# Substitutions in a minibinder against hemerythrin

The target is bacterial hemerythrin: MKTEFFPWKEEYSVKVKEIDDQHKVLIKLLNKLYDAFMKKEHSTIIGDIIQELTDYASYHFGTEEKYFKRFNYKESEKHLSEHKIFTEKVNEFKKEYEKNKSALTFTIINFLRDWLKNHILISDKKYSDFFAQNGIK

The starting binder is: SEEAREKRIRILKQEIESAKSGVKAAGKFYEMAKENGQPEETLERYKRVRAEYRQDYERLKAELAALQ

A model of the two together, with the target as the first chain:
């Protein structure tokens, strides 16, 4: 019986549909990356999925940052620093990947899973009541 | 042509590194899964994927050697 590498769970919901949908897309992209590795897809396909995931993460960060600014969310600086650390780490992985061509596949997948889980369960949950009270759906 | 041969060699070297990385990555997934007490079915999938990458690695090395 096939199970997803990182399944969506209802406990991940932040009670905001737009944000939950974006988290589901990020999870889907992570699972796609894992499945591509398990199916031995070419390194160019693996790289394309990594780029797609990081592009969508930037889009998702933009959504959160827009609402942080609009509603003056007080914990935004800490949350934004997590976005910066992710971006810097992924850029480091992409540079090393181009030098060694897929040398970091486990490291990248494992980092993305751990980061995404921590981001959803800890950082994004902190703002869930605030966003819901301000009508973000 | 020499240009086509050189292009094929560059491609093979990239594919060899990708296969080598796949062997290493599947091994690391196996070790993490074993330490976390994952089911034997999951461990067997990682062992199978590792073996498949190793077969690709050996095949690609042989192709490169034939061109050099």
């Amino acid at each position: 019986m096939k199970t997803e590498f990182f399944p969506w769970k209802e406990e991940y919901s932040v009670k905001v549909k737009e944000i939950d949908d974006q988290h589901k897309v990020l999870i889907k992209l992570l699972n796609k990356l894992y499945d591509a590795f398990m199916k031995k897809e070419h390194s160019t396909i693996i790289g394309d999925i990594i780029q797609e995931l990081t592009d969508y993460a930037s889009y998702h960060f933009g959504t959160e940052e827009k609402y942080f600014k609009r509603f003056n969310y007080k914990e935004s600086e800490k949350h934004l620093s997590e976005h910066k650390i992710f971006t810097e780490k992924v850029n480091e992985f992409k540079k090393e990947y181009e030098k060694n061509k897929s040398a970091l596949t486990f490291t990248i997948i494992n980092f993305l899973r751990d980061w995404l889980k921590n981001h959803i369960l800890i950082s994004d949950k902190k703002y869930s009541d605030f966003f819901a009270q301000n009508g973000i759906k | 042509s020499e240009e086509a041969r050189e292009k094929r060699i560059r491609i093979l070297k990239q594919e060899i590194e990708s296969a080598k990385s796949g062997v290493k990555a599947a091994g690391k997934f196996y070790e993490m899964a074993k330490e976390n007490g994952q089911p034997e079915e999951t461990l067997e999938r990682y062992k199978r994927v590792r073996a498949e990458y190793r077969q690709d690695y050996e095949r690609l090395k042989a192709e490169l050697a034939a061109l050099q």

All structures and binding effects described here, however plausible, are computed predictions rather than measurements.

## Alanine in place of Ser21, serine in place of Lys28

On the binder's first helix, Ser21 hydrogen-bonds to the backbone of target Ser102 and Ala103, while Lys28 rests against target Phe106. What happens when both shrink?

Result: By the model, this mutant is far less likely to bind, and it finds no reliable placement. Losing the hydroxyl, the long lysine chain or both may be responsible.

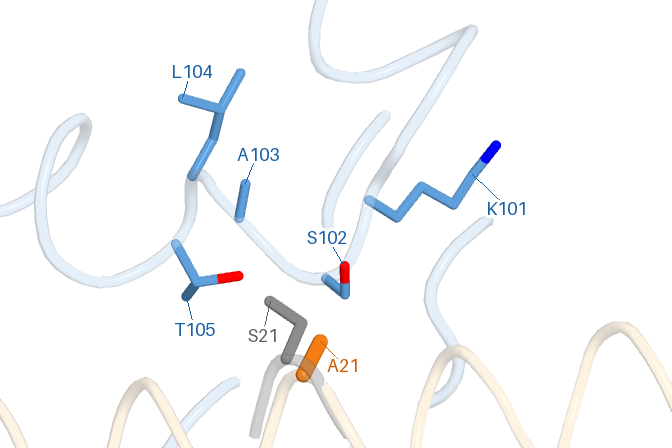
Alanine in place of Ser21 near target Ser102 and Ala103, with the old side chain gray, the new orange and target residues blue. Each close-up shows one of several predicted models, with close polar atoms joined by dashes; a bond that most other predictions lack is treated as absent in the text.

## Glutamine in place of Ala25, histidine in place of Tyr46

Binder Ala25 touches target Phe37 and Phe106. On the second helix, Tyr46 hydrogen-bonds to target Tyr34 and touches Met38. How do polar replacements fare?

Result: Predicted binding becomes less likely. Both replacements keep these contacts, and Gln25 adds a hydrogen bond to the target's Phe106 backbone, so the contacts do not explain the decline.

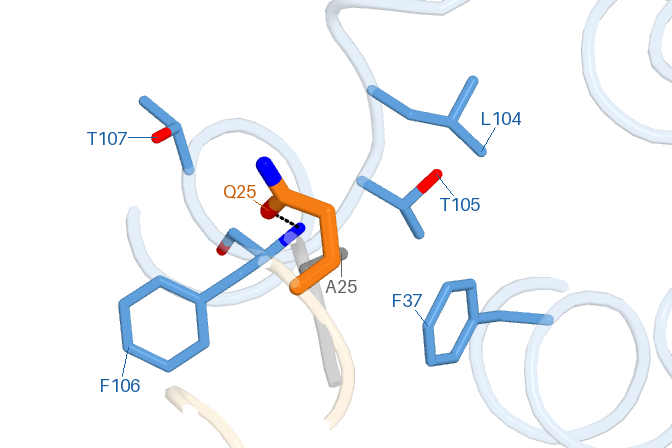
Glutamine in place of Ala25 near target Phe37 and Phe106.

## Threonine in place of Ala25, proline in place of Tyr46

Binder Ala25 meets the same two phenylalanines, and Tyr46 meets target Tyr34 and Met38. What do a branched residue and a proline do here?

Result: The model finds this mutant more likely to bind, and it becomes the parent sequence on which subsequent mutants are built. Thr25 adds target Thr105, while Pro46 keeps Met38 but loses Tyr34. Binder Ala26, Phe29 and Met32 gain hydrophobic contacts, although Glu52 loosens from target Lys40 and binder Tyr53 loses a hydrogen bond. A closer nonpolar fit may outweigh those losses, but neither substitution can be credited alone.

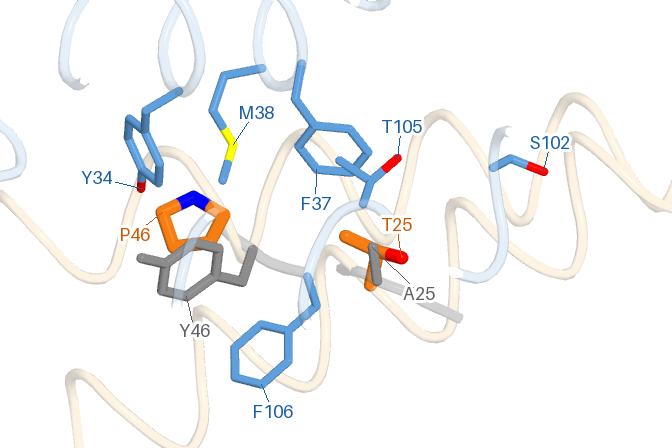
Threonine in place of Ala25 and proline in place of Tyr46 near target Phe37, Met38 and Thr105.

## Methionine in place of Phe29, serine in place of Arg45

Binder Phe29, on the first helix, nestles among target Phe5, Tyr34, Phe37, Met38, Phe106 and Ile109. Second-helix Arg45 forms a salt bridge with target Asp35 and touches Met38. Can they be exchanged?

Result: Binding is far less likely, by the model, and no dependable complex emerges. Flexible methionine may fill the aromatic patch poorly, and serine cannot form the salt bridge.

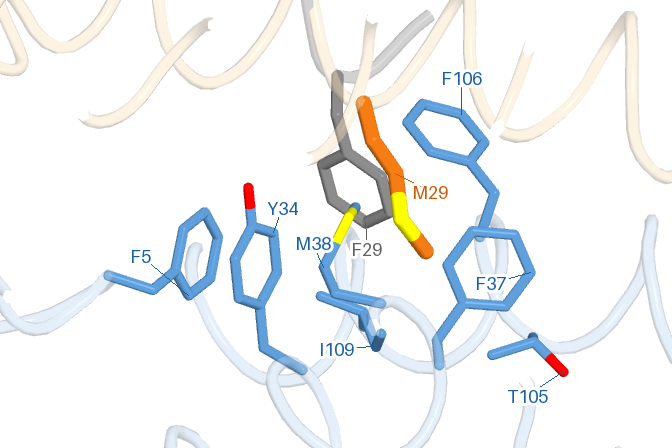
Methionine in place of Phe29 near target Tyr34, Phe37 and Phe106.

## Glycine in place of Ser21, aspartate in place of Glu52

Binder Ser21 hydrogen-bonds to target Ser102, and second-helix Glu52 grazes target Lys40. Does shortening them matter?

Result: The predicted likelihood of binding is about the same, so the parent sequence stays. Gly21 makes little contact, but Asp52 meets Lys40 and binder Thr25 bonds to the Ser102 backbone, perhaps compensating.

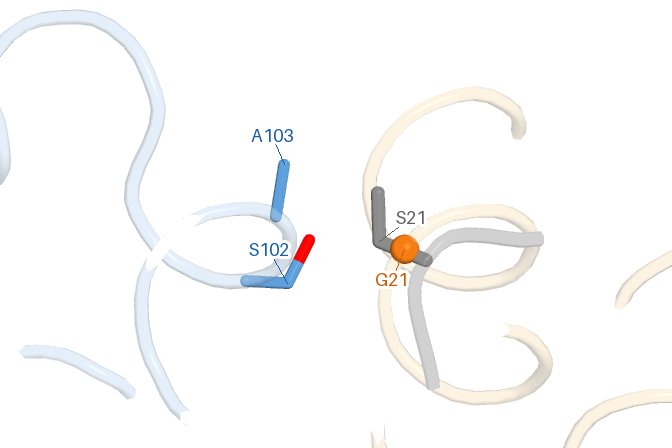
Glycine in place of Ser21 near target Ser102 and Ala103.

## Tryptophan in place of Thr25 and Arg45, isoleucine in place of Met32, aspartate in place of Tyr53

Binder Thr25, Met32 and Tyr53 together cover target Phe5, Phe37 and Phe106, while Arg45 pairs with target Asp35. What follows from reshaping all four?

Result: This mutant is less likely to bind, by the model, and docks differently. Trp25 lies against target Tyr56 and Tyr59, Trp45 bonds to target Asp21, and the other two make no lasting contact. The tryptophans may be too bulky for the original site.

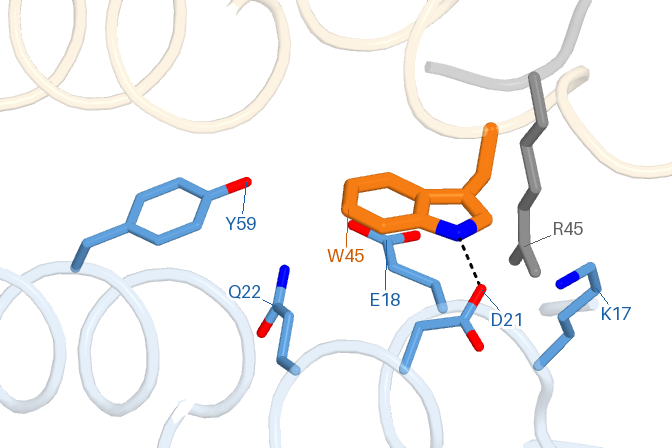
Tryptophan in place of Arg45 near target Lys17, Glu18 and Asp21, with the old binder overlaid on the new pose.

## Alanine in place of Thr25, glutamate in place of Asp56

Binder Thr25 touches target Phe37, Thr105 and Phe106, and second-helix Asp56 forms a salt bridge with target Lys40. Do these modest substitutions register?

Result: The modelled chance of binding falls. Ala25 keeps only Phe37, and Glu56 disengages as binder Glu52 takes over the salt bridge. Thinner packing, the longer acid or both could explain it.

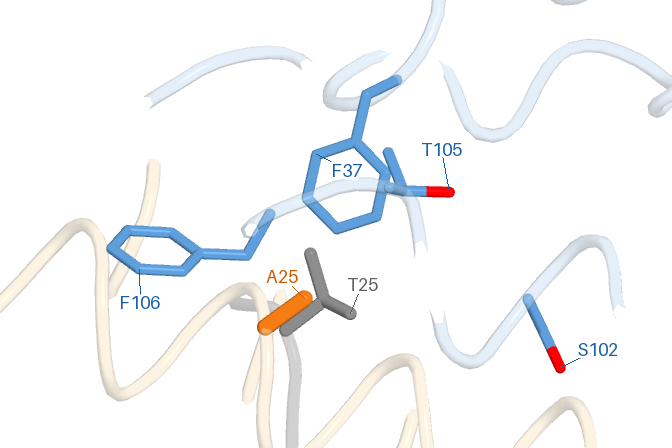
Alanine in place of Thr25 near target Phe37, Thr105 and Phe106.

## Leucine in place of Thr25, arginine in place of Ala26, asparagine in place of Met32, tryptophan in place of Tyr53

Binder Thr25, Ala26 and Tyr53 surround target Phe37, while Met32 touches target Phe5 and Phe106. How does this aromatic surface receive new neighbours?

Result: No convincing arrangement forms, and predicted binding is far less likely. Three larger side chains may crowd Phe37.

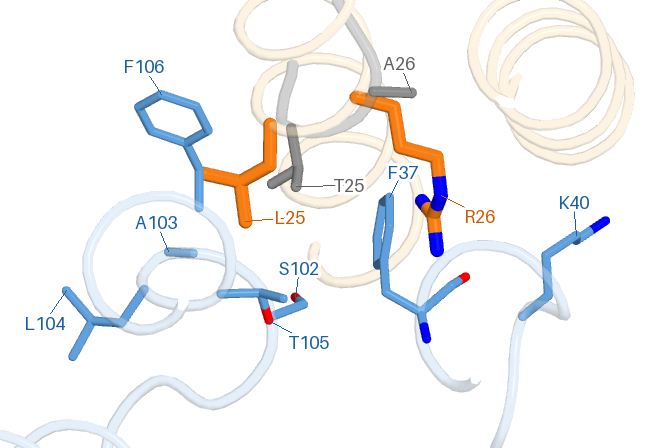
Leucine in place of Thr25 and arginine in place of Ala26, overlaid on the earlier pose near target Phe37 and Phe106.

## Alanine in place of Pro46, glutamate in place of Asp56

Binder Pro46 leans on target Met38, and Asp56 pairs with target Lys40. What do two helix-favoring replacements bring?

Result: The model rates binding far less likely. Ala46 only brushes Met38, Glu56 again cedes its salt bridge to binder Glu52, and binder Arg45 loses packing against target Asp35. The second helix seems less well seated.

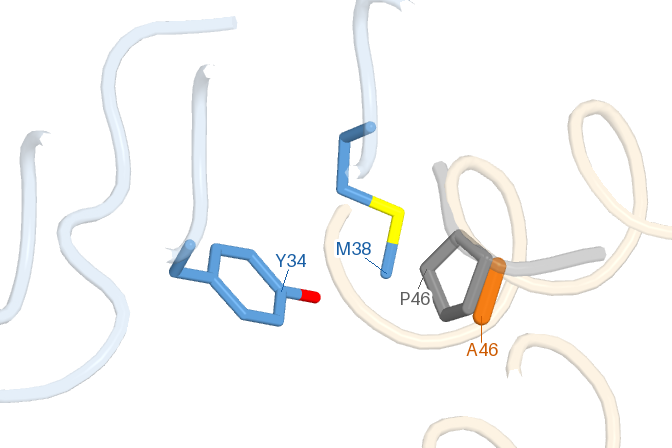
Alanine in place of Pro46 near target Tyr34 and Met38.

## Leucine in place of Pro46, arginine in place of Val49, glutamine in place of Tyr53 and Asp56

Binder Pro46 and Val49 touch target Met38, while Tyr53 and Asp56 meet target Lys40. What if this face of the second helix is rebuilt?

Result: The mutant is far less likely to bind, by the model. It relocates, with Arg49 pairing with target Asp55 but lying near the like charge of target Lys94. The original fit around Met38 and Lys40 is probably disrupted.

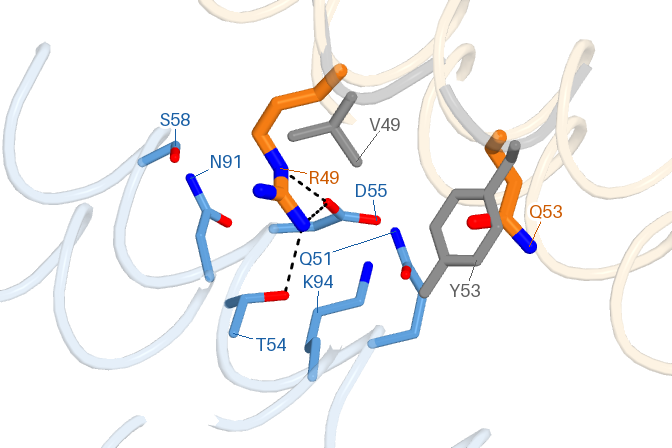
Arginine in place of Val49 and glutamine in place of Tyr53 near target Gln51 and Asp55, with the old binder overlaid on the new pose.

## Glutamine in place of Thr25, phenylalanine in place of Lys28 and Arg45, tyrosine in place of Asp56

Binder Thr25 and Lys28 touch target Phe106, while Arg45 and Asp56 pair with target Asp35 and Lys40. Can rings stand in for charges?

Result: Predicted binding is far less likely, with no trustworthy placement. Removing both salt bridges while adding bulk is a plausible cause.

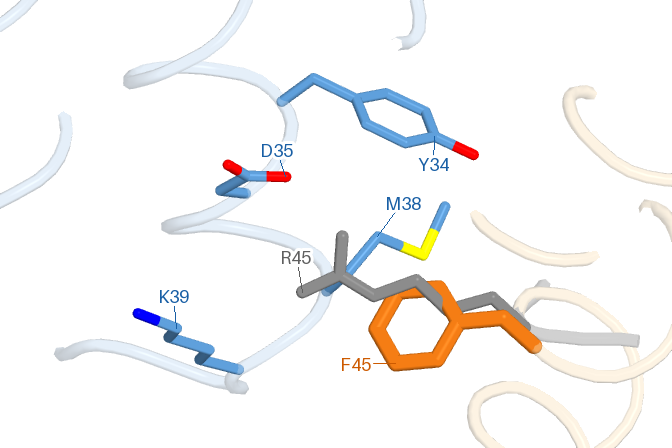
Phenylalanine in place of Arg45, overlaid on the earlier pose near target Asp35 and Met38.

## Valine in place of Lys28, aspartate in place of Met32

Both binder residues touch target Phe106, and Met32 also reaches target Phe5. What does shifting the charge here do?

Result: Binding becomes less likely in the model. Both keep Phe106, and Asp32 trades Phe5 for a salt bridge with target Arg113. That bridge may not repay placing a charge beside a ring, and both replacements favor helices less.

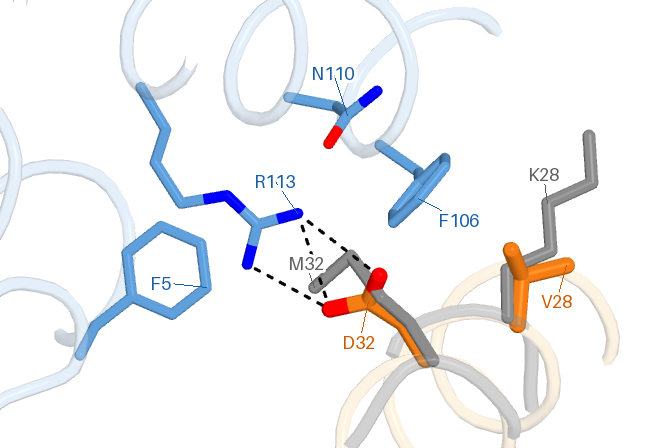
Aspartate in place of Met32 and valine in place of Lys28 near target Phe106 and Arg113.

## Alanine in place of Ser21, arginine in place of Glu52

Binder Ser21 hydrogen-bonds to target Ser102, and Glu52 skims target Lys40. How much do these edge positions count?

Result: The computed chance of binding drops sharply. Ala21 touches Ser102 without the hydrogen bond, and Arg52 hardly meets Lys40. Since glycine is tolerated at position 21, the missing hydroxyl seems an incomplete explanation, and repulsion between Arg52 and Lys40 may contribute.

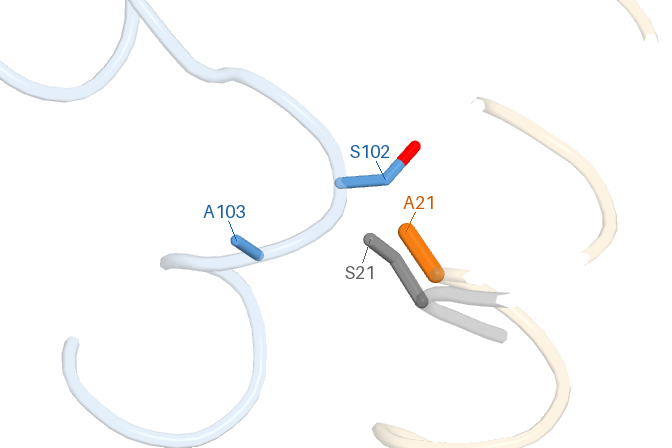
Alanine in place of Ser21 near target Ser102 and Ala103.

## Glutamine in place of Lys28 and Met32, valine in place of Leu43, glutamate in place of Ala51

Binder Lys28 and Met32 rest on target Phe106, whereas second-helix Leu43 and Ala51 make no lasting target contact. How does this combination fare?

Result: It is more likely to bind, by the model, and all four substitutions enter the parent sequence. Both glutamines keep Phe106, and Gln32 gives up target Phe5 but hydrogen-bonds to target Asn110. Long neutral side chains may suit this border between nonpolar and polar surface, although no substitution is tested alone.

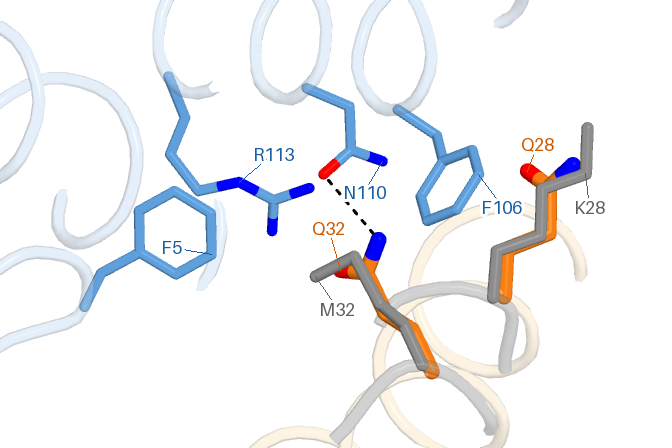
Glutamine in place of Met32 and Lys28 near target Phe106 and Asn110.

## Glutamine in place of Thr25, leucine in place of Gln28

Binder Thr25 contacts target Phe37, Thr105 and Phe106, sharing the last with binder Gln28. What comes of replacing both?

Result: Predicted binding is about as likely as before, and the parent sequence stands. Leu28 keeps Phe106, while Gln25 keeps Phe37 and exchanges other packing for hydrogen bonds to the backbone of target Ala103 and Phe106, apparently an even trade.

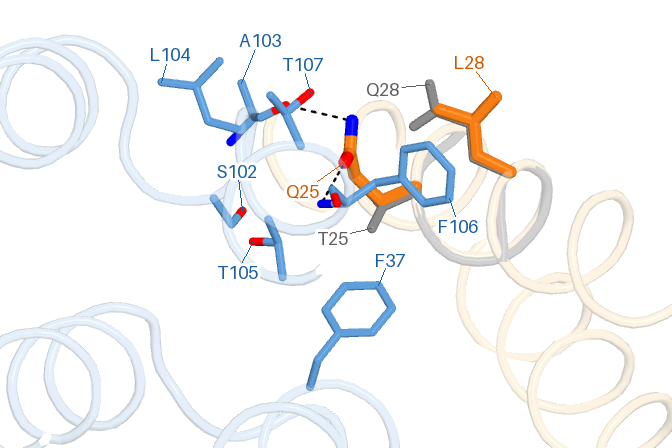
Glutamine in place of Thr25 and leucine in place of Gln28 near target Phe37, Ala103 and Phe106.

## Glutamine in place of Thr25, alanine in place of Tyr30 and Glu41, leucine in place of Lys47

Binder Thr25 sits against target Phe37, Thr105 and Phe106. Binder Glu41 grazes target Thr3, while Tyr30 and Lys47 lack lasting target contacts. Does the balance shift?

Result: The model sees little change in the likelihood of binding, so nothing is carried forward. Gln25 bonds to the backbone of target Ser102, Thr105 and Phe106, but binder Ser21 loses its hydrogen bond and Tyr53 leaves target Phe37, possibly cancelling the gain.

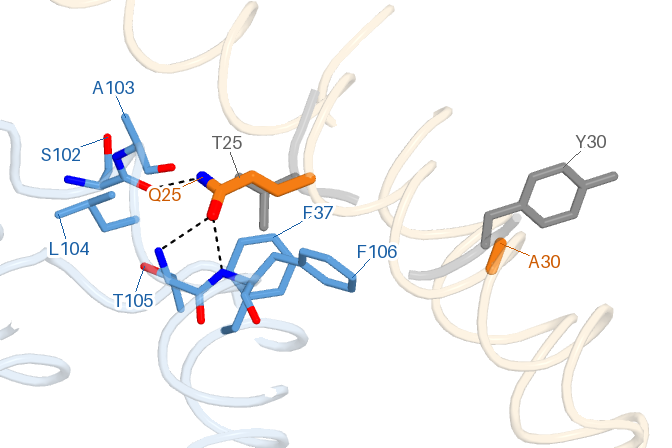
Glutamine in place of Thr25 and alanine in place of Tyr30, with target Phe37, Ser102 and Phe106.

## Isoleucine in place of Ala26 and Pro46, histidine in place of Phe29, arginine in place of Tyr53

Binder Ala26, Phe29 and Tyr53 all touch target Phe37, and Pro46 touches target Met38. What does new chemistry at the centre do?

Result: By the model, binding is far less likely and the placement is uncertain. Polar histidine may suit the hydrophobic patch poorly, and the isoleucines may crowd it.

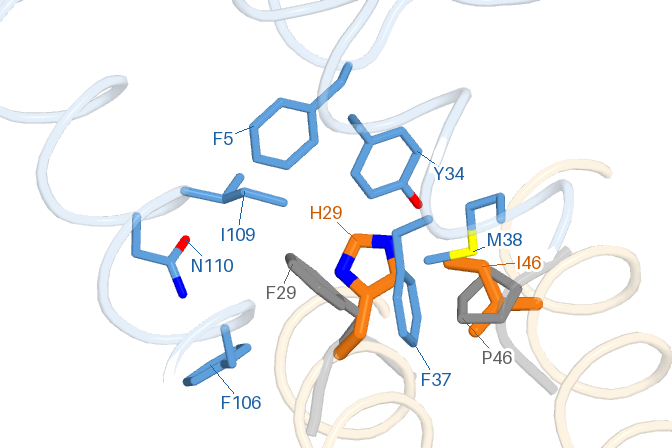
Histidine in place of Phe29 and isoleucine in place of Pro46, overlaid on the earlier pose near target Phe37 and Met38.

## Valine in place of Gln28, lysine in place of Phe29, glutamine in place of Arg45 and Tyr53

Binder Gln28, Phe29 and Tyr53 cover the target's aromatic patch, and Arg45 pairs with target Asp35. Can side chains without rings serve?

Result: This mutant is predicted to be far less likely to bind and has no well-defined position. Burying lysine among rings would probably be costly, as would losing the salt bridge.

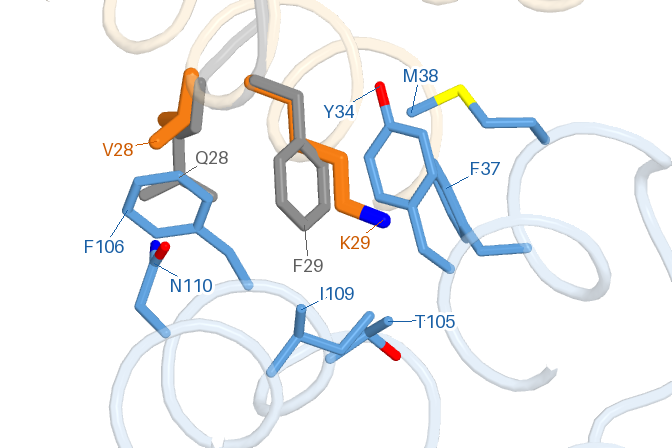
Lysine in place of Phe29 and valine in place of Gln28, overlaid on the earlier pose near target Phe37, Phe106 and Ile109.

## What this target wants from a binder

The best design carries Thr25, Gln28, Gln32, Val43, Pro46 and Glu51. By the model, it is far more likely to bind than the start, and its interface is confidently predicted.

Its sequence is: SEEAREKRIRILKQEIESAKSGVKTAGQFYEQAKENGQPEETVERPKRVREEYRQDYERLKAELAALQ

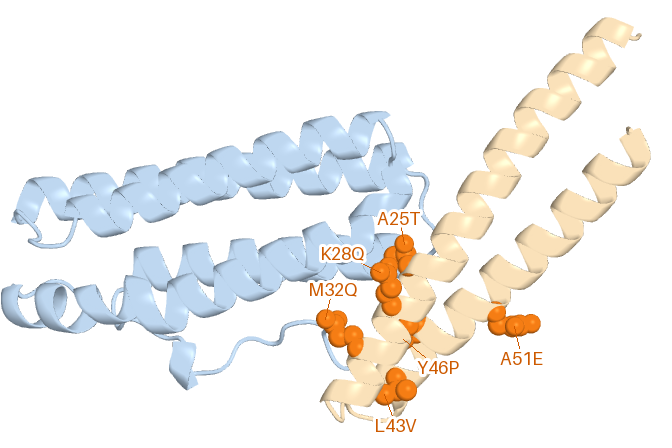
The final complex, with the target pale blue, the binder pale orange and side chains that differ from the start as orange spheres.

Because every mutant combines substitutions, preferences at single positions are inferences. On the binder's first helix, the predictions favor phenylalanine at 29, in the hydrophobic patch around target Phe37 and Phe106, supported by small Ala26 and threonine or glutamine at 25. Along the rim they favor glutamine or leucine at 28, glutamine at 32 facing target Asn110, and serine at 21, where glycine is also tolerated.

On the second helix, they favor compact Pro46 and Val49 against target Met38, Tyr53 against target Phe37 and Lys40, and salt bridges from Arg45 to target Asp35 and from Asp56 to target Lys40.

They disfavor combinations that replace binder Phe29, crowd target Phe37, remove those salt bridges, or put aspartate at binder position 32, arginine at 52 or glutamate at 56. An added hydrogen bond or salt bridge does not by itself make predicted binding more likely.